# Substitutions in an antibody Fv against an OmpR/PhoB-type domain

The antibody covered a surface of loops, short strands and flanking helices on an OmpR/PhoB-type domain-containing protein from Yersiniaceae. Aromatic and aliphatic side chains formed the middle of this patch, with charged residues around its rim.

Target sequence: MENRLFGFLLDEGIQLDIANKRIMRYQAETPESAMYLRIVTLSDIQLRLLLLLLTNKPGDVILKNDIMMNMLSEDGKELLSSNQKLWYLMKVLRKKLSSIGMEEGFISNAYGVGYFVNAHNVSPIFI

Starting Fv: VH: EVKLQESGPGLVAPSQSLSITCTVSGFSSNVNLVNWVRQPPGKGLEWLGMIVNDESRLYNSALKSRLSISKDNSKSQVFLKMNSLQTDDTARYYCARPNIDGYFVIDAYWGQGTSVTVSS VL: DIELTQSPASLAVSLGQRATISCRASKSLYDEEYNYMFWYQQKPGQPPKLLIYLGSNLYSGVPDRFWGSGSGTDFTLNIHPVEEEDAATYYCQHTLEYQTTFGAGTKLEIK

Here is the predicted structure of the unmutated complex.
């Protein structure tokens, strides 16, 4: 059996589930209460952007042009044709991460040049 | 605590090359996003360039032909080289590194700078 | 290149009064929900110290008698009340593009 990448364990106990295109977190209201699962779904392009960021070394900047070049359709056309489209996609992705309790700055802007993951934990999960 | 310290030659003759080292301490990852800024005596600040990551360097377009920035991650050092020095390259040379607040890097950590005089 | 024009080049302000320093950009610095404007204080023989980031956010450890305002092309740094330790040169900086530039500086003196 070969190991398959399920997803990633991230800061704040958040997990990325690649196959089901979702981020999720177990949480309890009190120490005595039952754990419940918070789930936020991602679109295909949101998942693809997040995977691109997570497979880069934490703290290393990915340039905007490199992000857009890695976001090509099957026929080689850019899925993100402008900096403005990248910015909007990033805003939506950040809002989804924040909604499940991710710390501000998990995805950080490097001036006007690019983005990087600023995280204590980015660990692949294999099954 | 993050600290930066520049070291350089002090006095350099015109047409020669300048080499300055920025040593970064108190930082546990690869040295990235280190900026070089200079300040001529009694004048303002001029950005020279930045090491972005292991592969990418960005330079002030007016000076790009004379500048080279490199690093040694194992020593936590960033190097600035400038060729073909002239007297108007006389300045205090700083390195700076960001802190992160919210979604953005901000240039919060500066070295004390090193003085370079270009004189014949 | 984006030019930053600071005014005045120098000013003298009495203790306890308000100092206002202007920075005008040749192009709007508002992009992606943020104003890419920064303010620094520099005293003789010292490196610049960050005061304000992204137009109006006070950097940690900076007294709240400093504040930034403005948007787009017109920005101000305000100091009130002015104290003796505020005698310094103040610089604005943009980071809208990788080729960042600084204003020429404004020297604040206490009269």
């Amino acid at each position: 059996m070969e190991n398959r990448l399920f997803g990633f364990l991230l800061d704040e106990g958040i997990q990325l589930d690649i196959a089901n295109k979702r981020i999720m977190r177990y949480q309890a209201e009190t120490p005595e209460s039952a754990m419940y699962l918070r789930i936020v779904t991602l679109s295909d392009i949101q998942l693809r952007l997040l995977l691109l960021l997570l497979t880069n070394k934490p703290g290393d900047v990915i340039l905007k042009n490199d992000i857009m070049m890695n976001m090509l359709s099957e026929d080689g056309k850019e899925l993100l044709s402008s900096n403005q489209k990248l910015w909007y996609l990033m805003k939506v992705l950040r809002k989804k991460l924040s909604s499940i309790g991710m710390e501000e700055g998990f995805i950080s802007n490097a001036y006007g040049v690019g983005y990087f993951v600023n995280a204590h934990n980015v660990s692949p999960i294999f099954i | 605590e993050v600290k930066l310290q520049e070291s350089g030659p002090g006095l350099v003759a015109p047409s020669q090359s300048l080499s300055i080292t920025c040593t970064v301490s108190g930082f546990s990852s690869n040295v990235n996003l280190v900026n070089w800024v200079r300040q001529p005596p009694g004048k303002g600040l001029e950005w020279l360039g930045m090491i972005v990551n292991d592969e990418s360097r960005l330079y002030n377009s007016a000076l790009k032909s004379r500048l080279s920035i490199s690093k040694d991650n194992s020593k936590s050092q960033v190097f600035l080289k400038m060729n073909s020095l002239q007297t108007d390259d006389t300045a205090r040379y700083y390195c700076a590194r960001p802190n992160i607040d919210g979604y953005f890097v901000i240039d919060a950590y500066w070295g004390q700078g090193t003085s370079v005089t270009v004189s014949s | 290149d984006i030019e930053l024009t600071q005014s005045p080049a120098s000013l003298a302000v009495s203790l306890g009064q308000r100092a206002t320093i202007s920075c005008r950009a040749s192009k709007s610095l508002y992009d992606e929900e943020y104003n890419y404007m920064f303010w620094y204080q520099q005293k003789p023989g010292q490196p610049p110290k960050l005061l304000i980031y992204l137009g109006s956010n006070l950097y940690s450890g900076v007294p709240d008698r400093f504040w930034g305002s403005g948007s787009g092309t017109d920005f101000t740094l305000n100091i009130h009340p002015v104290e003796e330790e505020d005698a310094a040169t103040y610089y604005c900086q943009h980071t809208l593009e990788y080729q960042t530039t600084f204003g020429a500086g404004t020297k604040l003196e206490i009269k």

Every statement about binding rests on a prediction, with structures and outcomes alike computed rather than measured. Residues are numbered sequentially along each chain, without an antibody numbering scheme.

In the starting model, target Tyr111 lay against heavy-chain Leu33, Met50, Val105 and Asp107 and light-chain Thr95, and it hydrogen-bonded to heavy-chain Asn35 and Asp107. The CDR-H3 backbone paired with that of target Asn109, while CDR-L1 glutamates formed salt bridges with target Lys64 and Lys91. Each mutant was compared with its parent, the best design at that point.

## Heavy-chain S56R

Predicted affinity fell with S56R in CDR-H2. The serine had only grazed target Leu63, and the arginine mutant could not be placed on the target with confidence. A long, charged side chain may have been hard to accommodate beside the leucine, but no reliable contacts were available to show this. The serine stayed.

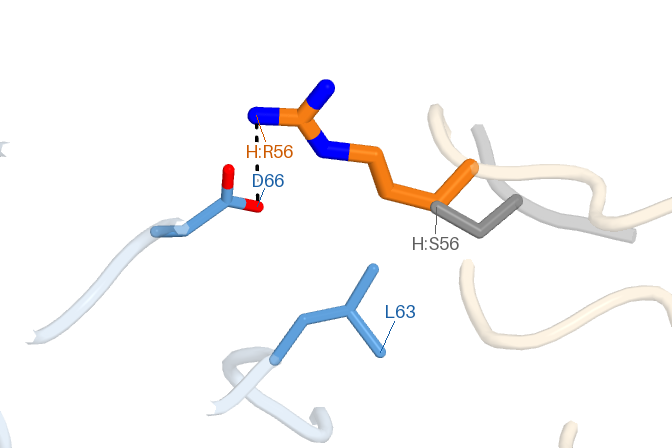
Heavy-chain S56R near target Leu63 and Asp66, with the old side chain in gray, the new one in orange and target residues in blue. Each close-up shows one of several predicted models, with close polar atoms joined by dashes; a bond that most other predictions lack is treated as absent in the text.

## Heavy-chain N35V

N35V in CDR-H1 gave a predicted loss and was discarded. The asparagine had hydrogen-bonded to target Tyr111, which the nonpolar side chain of valine cannot do. Removing that polar partner was a plausible cause, although the mutant's pose was too uncertain to interpret.

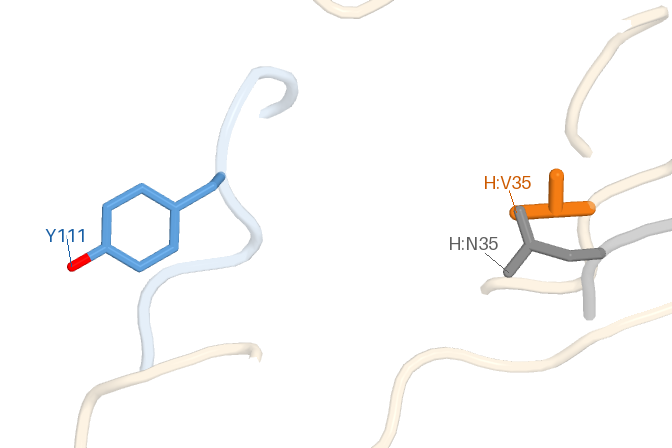
Heavy-chain N35V beside target Tyr111.

## Heavy-chain N53P

With N53P in CDR-H2, predicted binding was reduced. The asparagine had donated a hydrogen bond to the backbone of target Val61, and no dependable model of the mutant complex emerged. Proline restricts the backbone and lacks an amide hydrogen, so it may have distorted the loop. The starting design remained the parent.

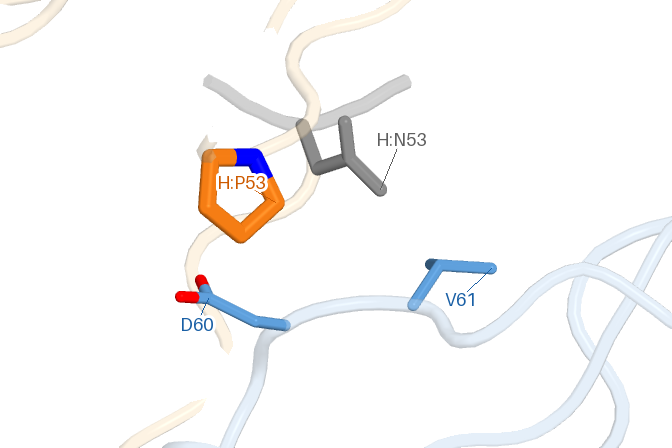
Heavy-chain N53P with target Asp60 and Val61.

## Light-chain T100F

Predicted affinity rose with T100F in CDR-L3, and this mutant became the parent. The threonine had made no consistent contact with the target, whereas phenylalanine rested against target Tyr111 and Val113. Its larger, nonpolar ring probably filled space beside the hydrophobic middle of the site.

Other contacts appeared too. Heavy-chain Val52 met target Leu63, light-chain Tyr36 settled against target Gly112, and light-chain Thr95 hydrogen-bonded to the backbone of target Tyr111.

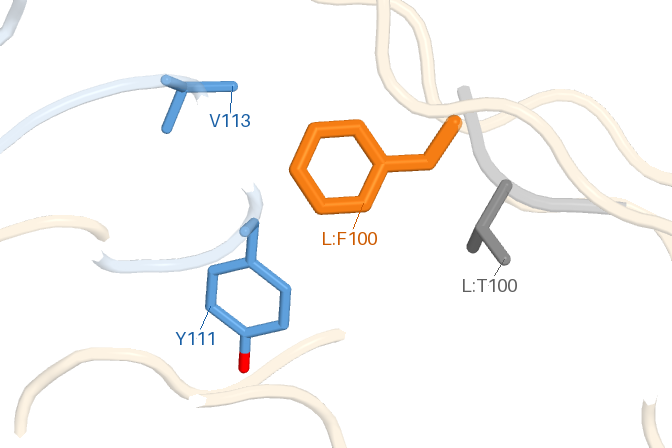
Light-chain T100F with target Tyr111 and Val113.

## Heavy-chain G102H

G102H in CDR-H3 left predicted binding essentially unchanged. The glycine had brushed target Gly105, and the histidine found no lasting partner. The added ring apparently offered the interface nothing, and the substitution was not carried forward.

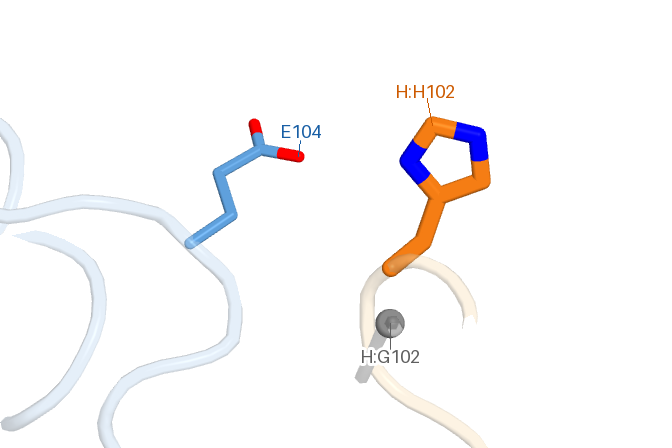
Heavy-chain G102H near target Glu104.

## Heavy-chain N53S

A predicted gain followed N53S in CDR-H2, which joined light-chain T100F in the parent. The asparagine had lain against target Asp60 and hydrogen-bonded to the backbone of target Val61. Serine kept only the first of these contacts. Packing was also lost between heavy-chain Leu33 and target Ala110, and between heavy-chain Val52 and target Leu63.

The contacts therefore did not explain the gain. A small polar residue may have suited the loop's shape. Since the hydrogen bond proved dispensable, the earlier loss with proline more likely reflected backbone restriction.

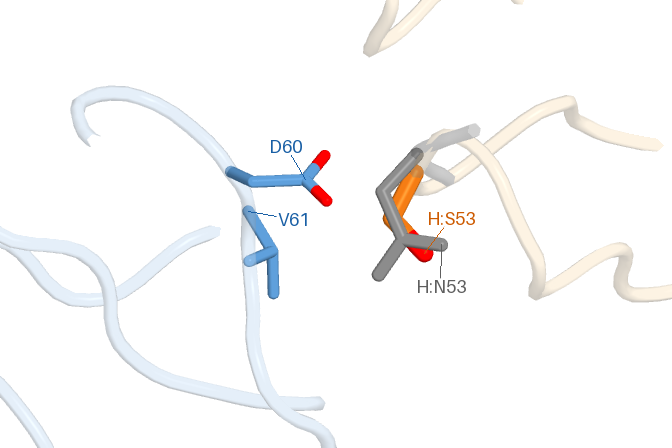
Heavy-chain N53S with target Asp60 and Val61.

## Light-chain L96V

Predicted binding was improved by L96V in CDR-L3, and the substitution was kept. Neither leucine nor valine touched the target consistently. Elsewhere, however, light-chain Tyr98 and heavy-chain Val52 gained packing against target Leu63, as did light-chain Glu32 against target Lys64. The effect was presumably indirect, with the shorter, β-branched valine adjusting how the loops were presented.

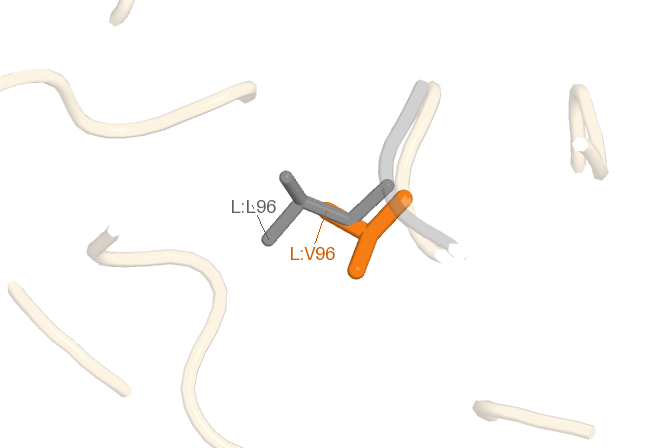
Light-chain L96V, with no target residue near enough to be drawn.

## Heavy-chain Y103R

Y103R in CDR-H3 produced a predicted loss. The tyrosine had leaned on target Glu104 while its backbone hydrogen-bonded to target Arg94 and Asn109. Arginine preserved the pairing with Asn109 and formed a salt bridge with Glu104, but it also brought a positive charge close to Arg94.

That repulsion may have outweighed the salt bridge. Some packing elsewhere disappeared as well, including that of heavy-chain Leu58 on target Val113. The parent was retained.

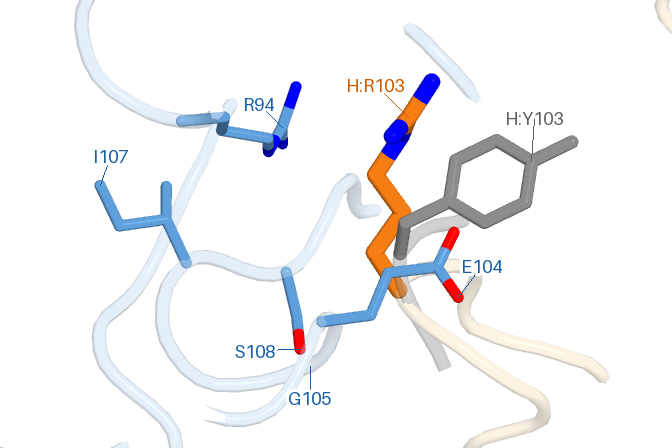
Heavy-chain Y103R among target Arg94, Glu104, Gly105, Ile107 and Ser108.

## Light-chain Y98D

Predicted affinity fell sharply with Y98D in CDR-L3, and the mutant was dropped. The tyrosine had spread across target Leu63, Asn65 and Val113, hydrogen-bonding to both the side chain and backbone of Asn65. Aspartate made only a glancing contact with Val113. Target Tyr111 also lost its contacts with heavy-chain Asn35 and Pro98.

A short carboxylate was probably a poor replacement for a ring that could cover nonpolar surface and reach a polar partner at the same time.

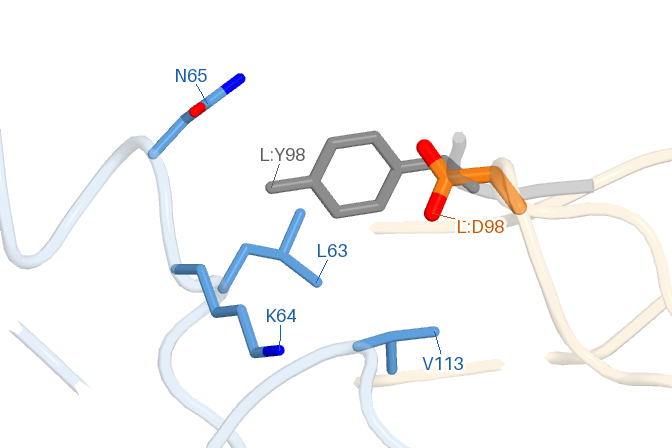
Light-chain Y98D with target Leu63, Lys64, Asn65 and Val113.

## Heavy-chain Y103W

Predicted affinity held about level with Y103W in CDR-H3. Tryptophan kept the tyrosine's contact with target Glu104 and its backbone pairing with target Asn109, and it extended over target Trp87, Met90, Arg94, Ser108 and Tyr115. Meanwhile, heavy-chain Val52 lost its packing on target Leu63, and light-chain Glu32 its packing on target Lys64. Those losses may have offset the wider coverage, or side-chain packing here may have mattered little. Tyrosine stayed in the parent.

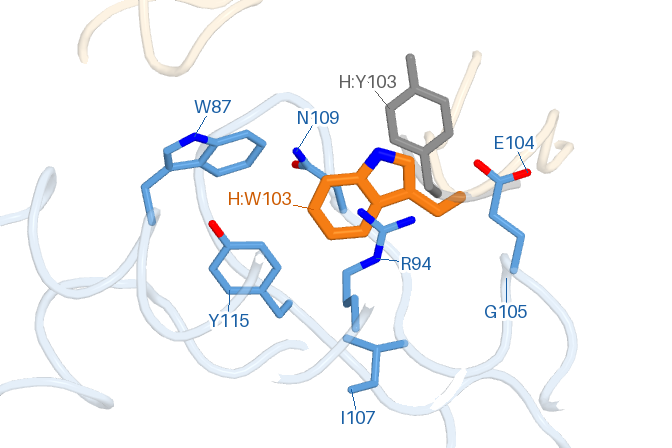
Heavy-chain Y103W among target residues including Trp87, Arg94, Glu104, Asn109 and Tyr115.

## Heavy-chain Y103K

Y103K in CDR-H3 reduced predicted binding and was not kept. Like tyrosine, lysine lay against target Glu104 and paired through its backbone with target Asn109, but it placed a positive charge near target Arg94. Both basic replacements thus fared worse, which supported repulsion as a cause. Both also cost heavy-chain Asn32 its bond to target Gly59 and heavy-chain Leu58 its contact with target Val113.

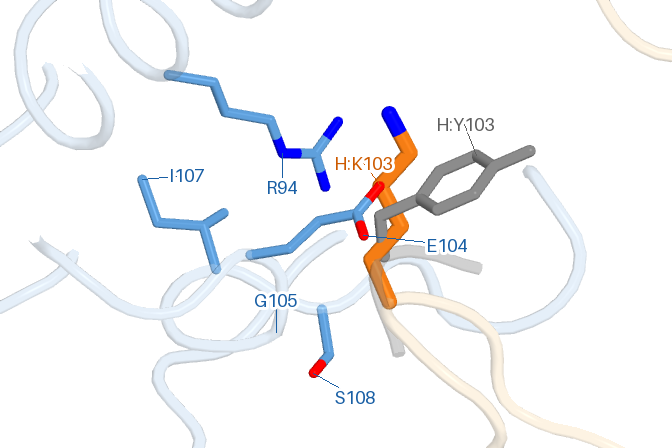
Heavy-chain Y103K among target Arg94, Glu104, Gly105, Ile107 and Ser108.

## Heavy-chain G102H in a different parent

Repeated in a parent that now included heavy-chain N53S and light-chain L96V, G102H gave a predicted loss. Here the glycine's backbone had hydrogen-bonded to target Ser108, whereas histidine again made no persistent contact. The pose shifted, with heavy-chain Met50 moving from target Tyr111 to Val113 and heavy-chain Asn35 losing its bond to target Tyr111.

Glycine may have allowed a CDR-H3 conformation that mattered more in this parent than in the earlier one. It was retained.

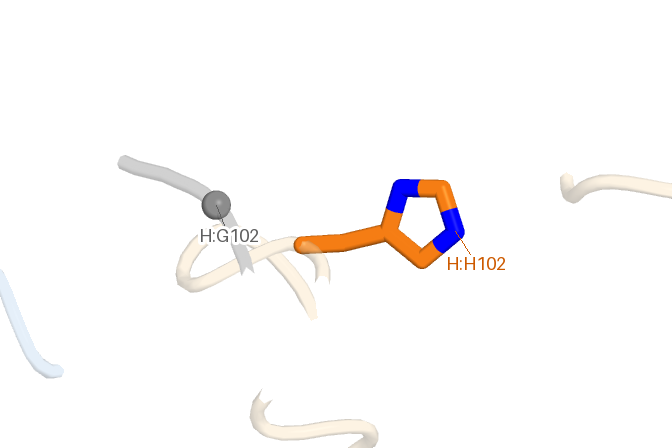
Heavy-chain G102H, with the old binder laid onto the new pose and no target residue near enough to be drawn.

## Heavy-chain Y103G

Y103G in CDR-H3 made no appreciable difference to predicted binding, and the parent stood. Glycine gave up the contacts with target Arg94 and Glu104 but maintained the backbone pairing with target Asn109. CDR-H1 also exchanged some contacts, with heavy-chain Val31 replacing Leu33 against target Phe116.

As glycine, tyrosine and tryptophan fared alike, this position seemed to contribute mainly through its backbone, provided the side chain brought no positive charge.

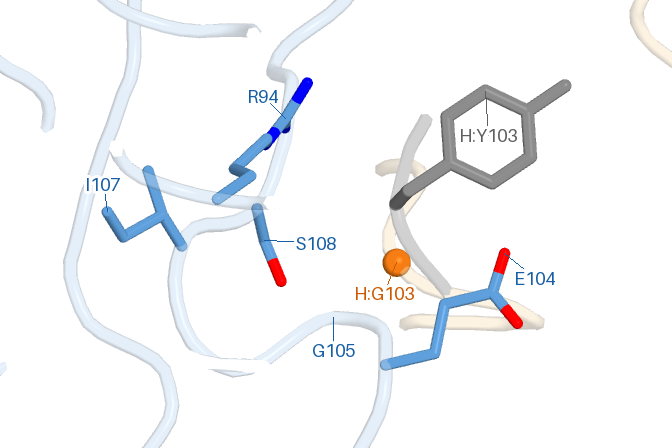
Heavy-chain Y103G among target Arg94, Glu104, Gly105, Ile107 and Ser108.

## Heavy-chain N32T

N32T in CDR-H1 was roughly neutral for predicted affinity and was not adopted. Threonine reproduced the asparagine's hydrogen bonds to target Asp60 and the backbone of target Gly59, and it added a bond between its own backbone and that of Gly59. Nearby, heavy-chain Asn30 lost its bond to target Asp60. Either small polar side chain appeared able to serve this loop.

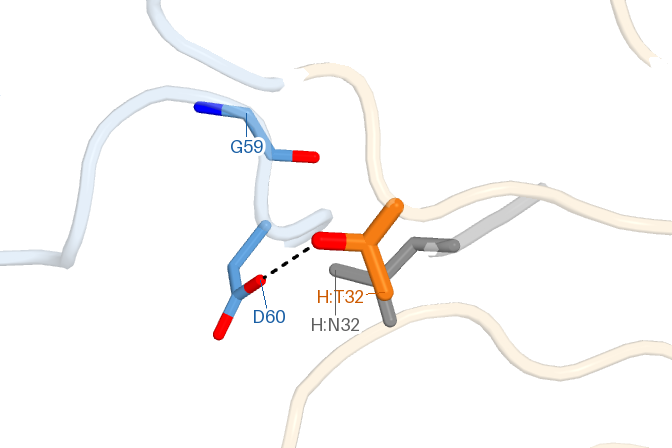
Heavy-chain N32T with target Gly59 and Asp60.

## Light-chain Y36E

A large predicted loss came with Y36E in CDR-L1, so the tyrosine was kept. It had rested on target Gly112, where the lack of a side chain lets a ring approach the backbone closely. Glutamate only skimmed target Gly112 and Lys64, forming no salt bridge with the lysine. Heavy-chain Leu33 lost contact with target Phe116, and heavy-chain Asn35 its bond to target Tyr111, suggesting that the ring had helped to seat both chains.

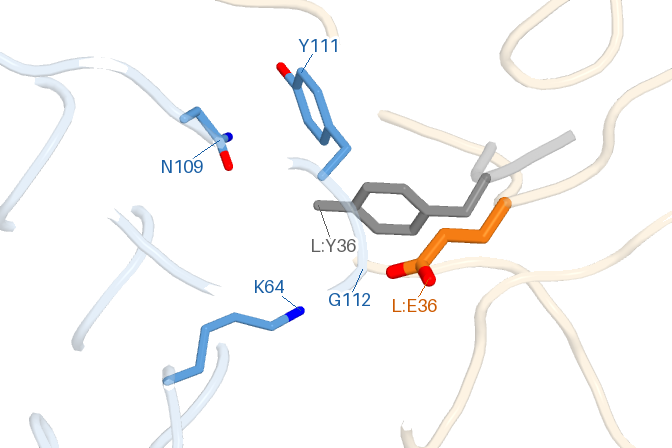
Light-chain Y36E with target Lys64, Asn109, Tyr111 and Gly112.

## The final design

The best design carried heavy-chain N53S and light-chain L96V and T100F. Its predicted binding was greatly improved over the start, and its interface was modelled with moderate confidence.

Final Fv: VH: EVKLQESGPGLVAPSQSLSITCTVSGFSSNVNLVNWVRQPPGKGLEWLGMIVSDESRLYNSALKSRLSISKDNSKSQVFLKMNSLQTDDTARYYCARPNIDGYFVIDAYWGQGTSVTVSS VL: DIELTQSPASLAVSLGQRATISCRASKSLYDEEYNYMFWYQQKPGQPPKLLIYLGSNLYSGVPDRFWGSGSGTDFTLNIHPVEEEDAATYYCQHTVEYQFTFGAGTKLEIK

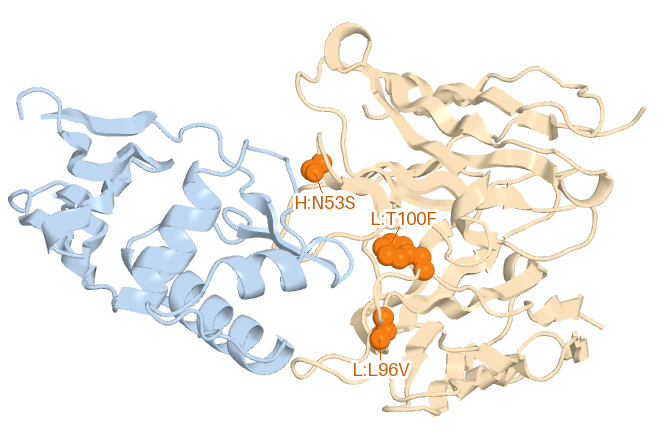
The whole final complex, with the target in pale blue, the binder in pale orange and the side chains that differ from the start as orange spheres.

## What the target wanted from a binder

The predictions favored light-chain aromatics around the target stretch from Tyr111 to Val113. Light-chain Phe100 covered both of those residues, light-chain Tyr36 lay on target Gly112, and light-chain Tyr98 bridged target Leu63, Asn65 and Val113. Valine was preferred to leucine at light-chain position 96, probably for indirect reasons.

On the heavy chain, the models favored Asn35 as a polar partner for target Tyr111, serine at position 53, and either asparagine or threonine at position 32. CDR-H3 did best with glycine at position 102 and kept its backbone paired with target Asn109, while position 103 tolerated very different side-chain sizes.

The substitutions expected to reduce affinity most were acidic replacements of light-chain Tyr36 and Tyr98. In the heavy chain, the predictions also argued against proline at 53, arginine at 56, valine at 35, and a positive charge at 103 beside target Arg94.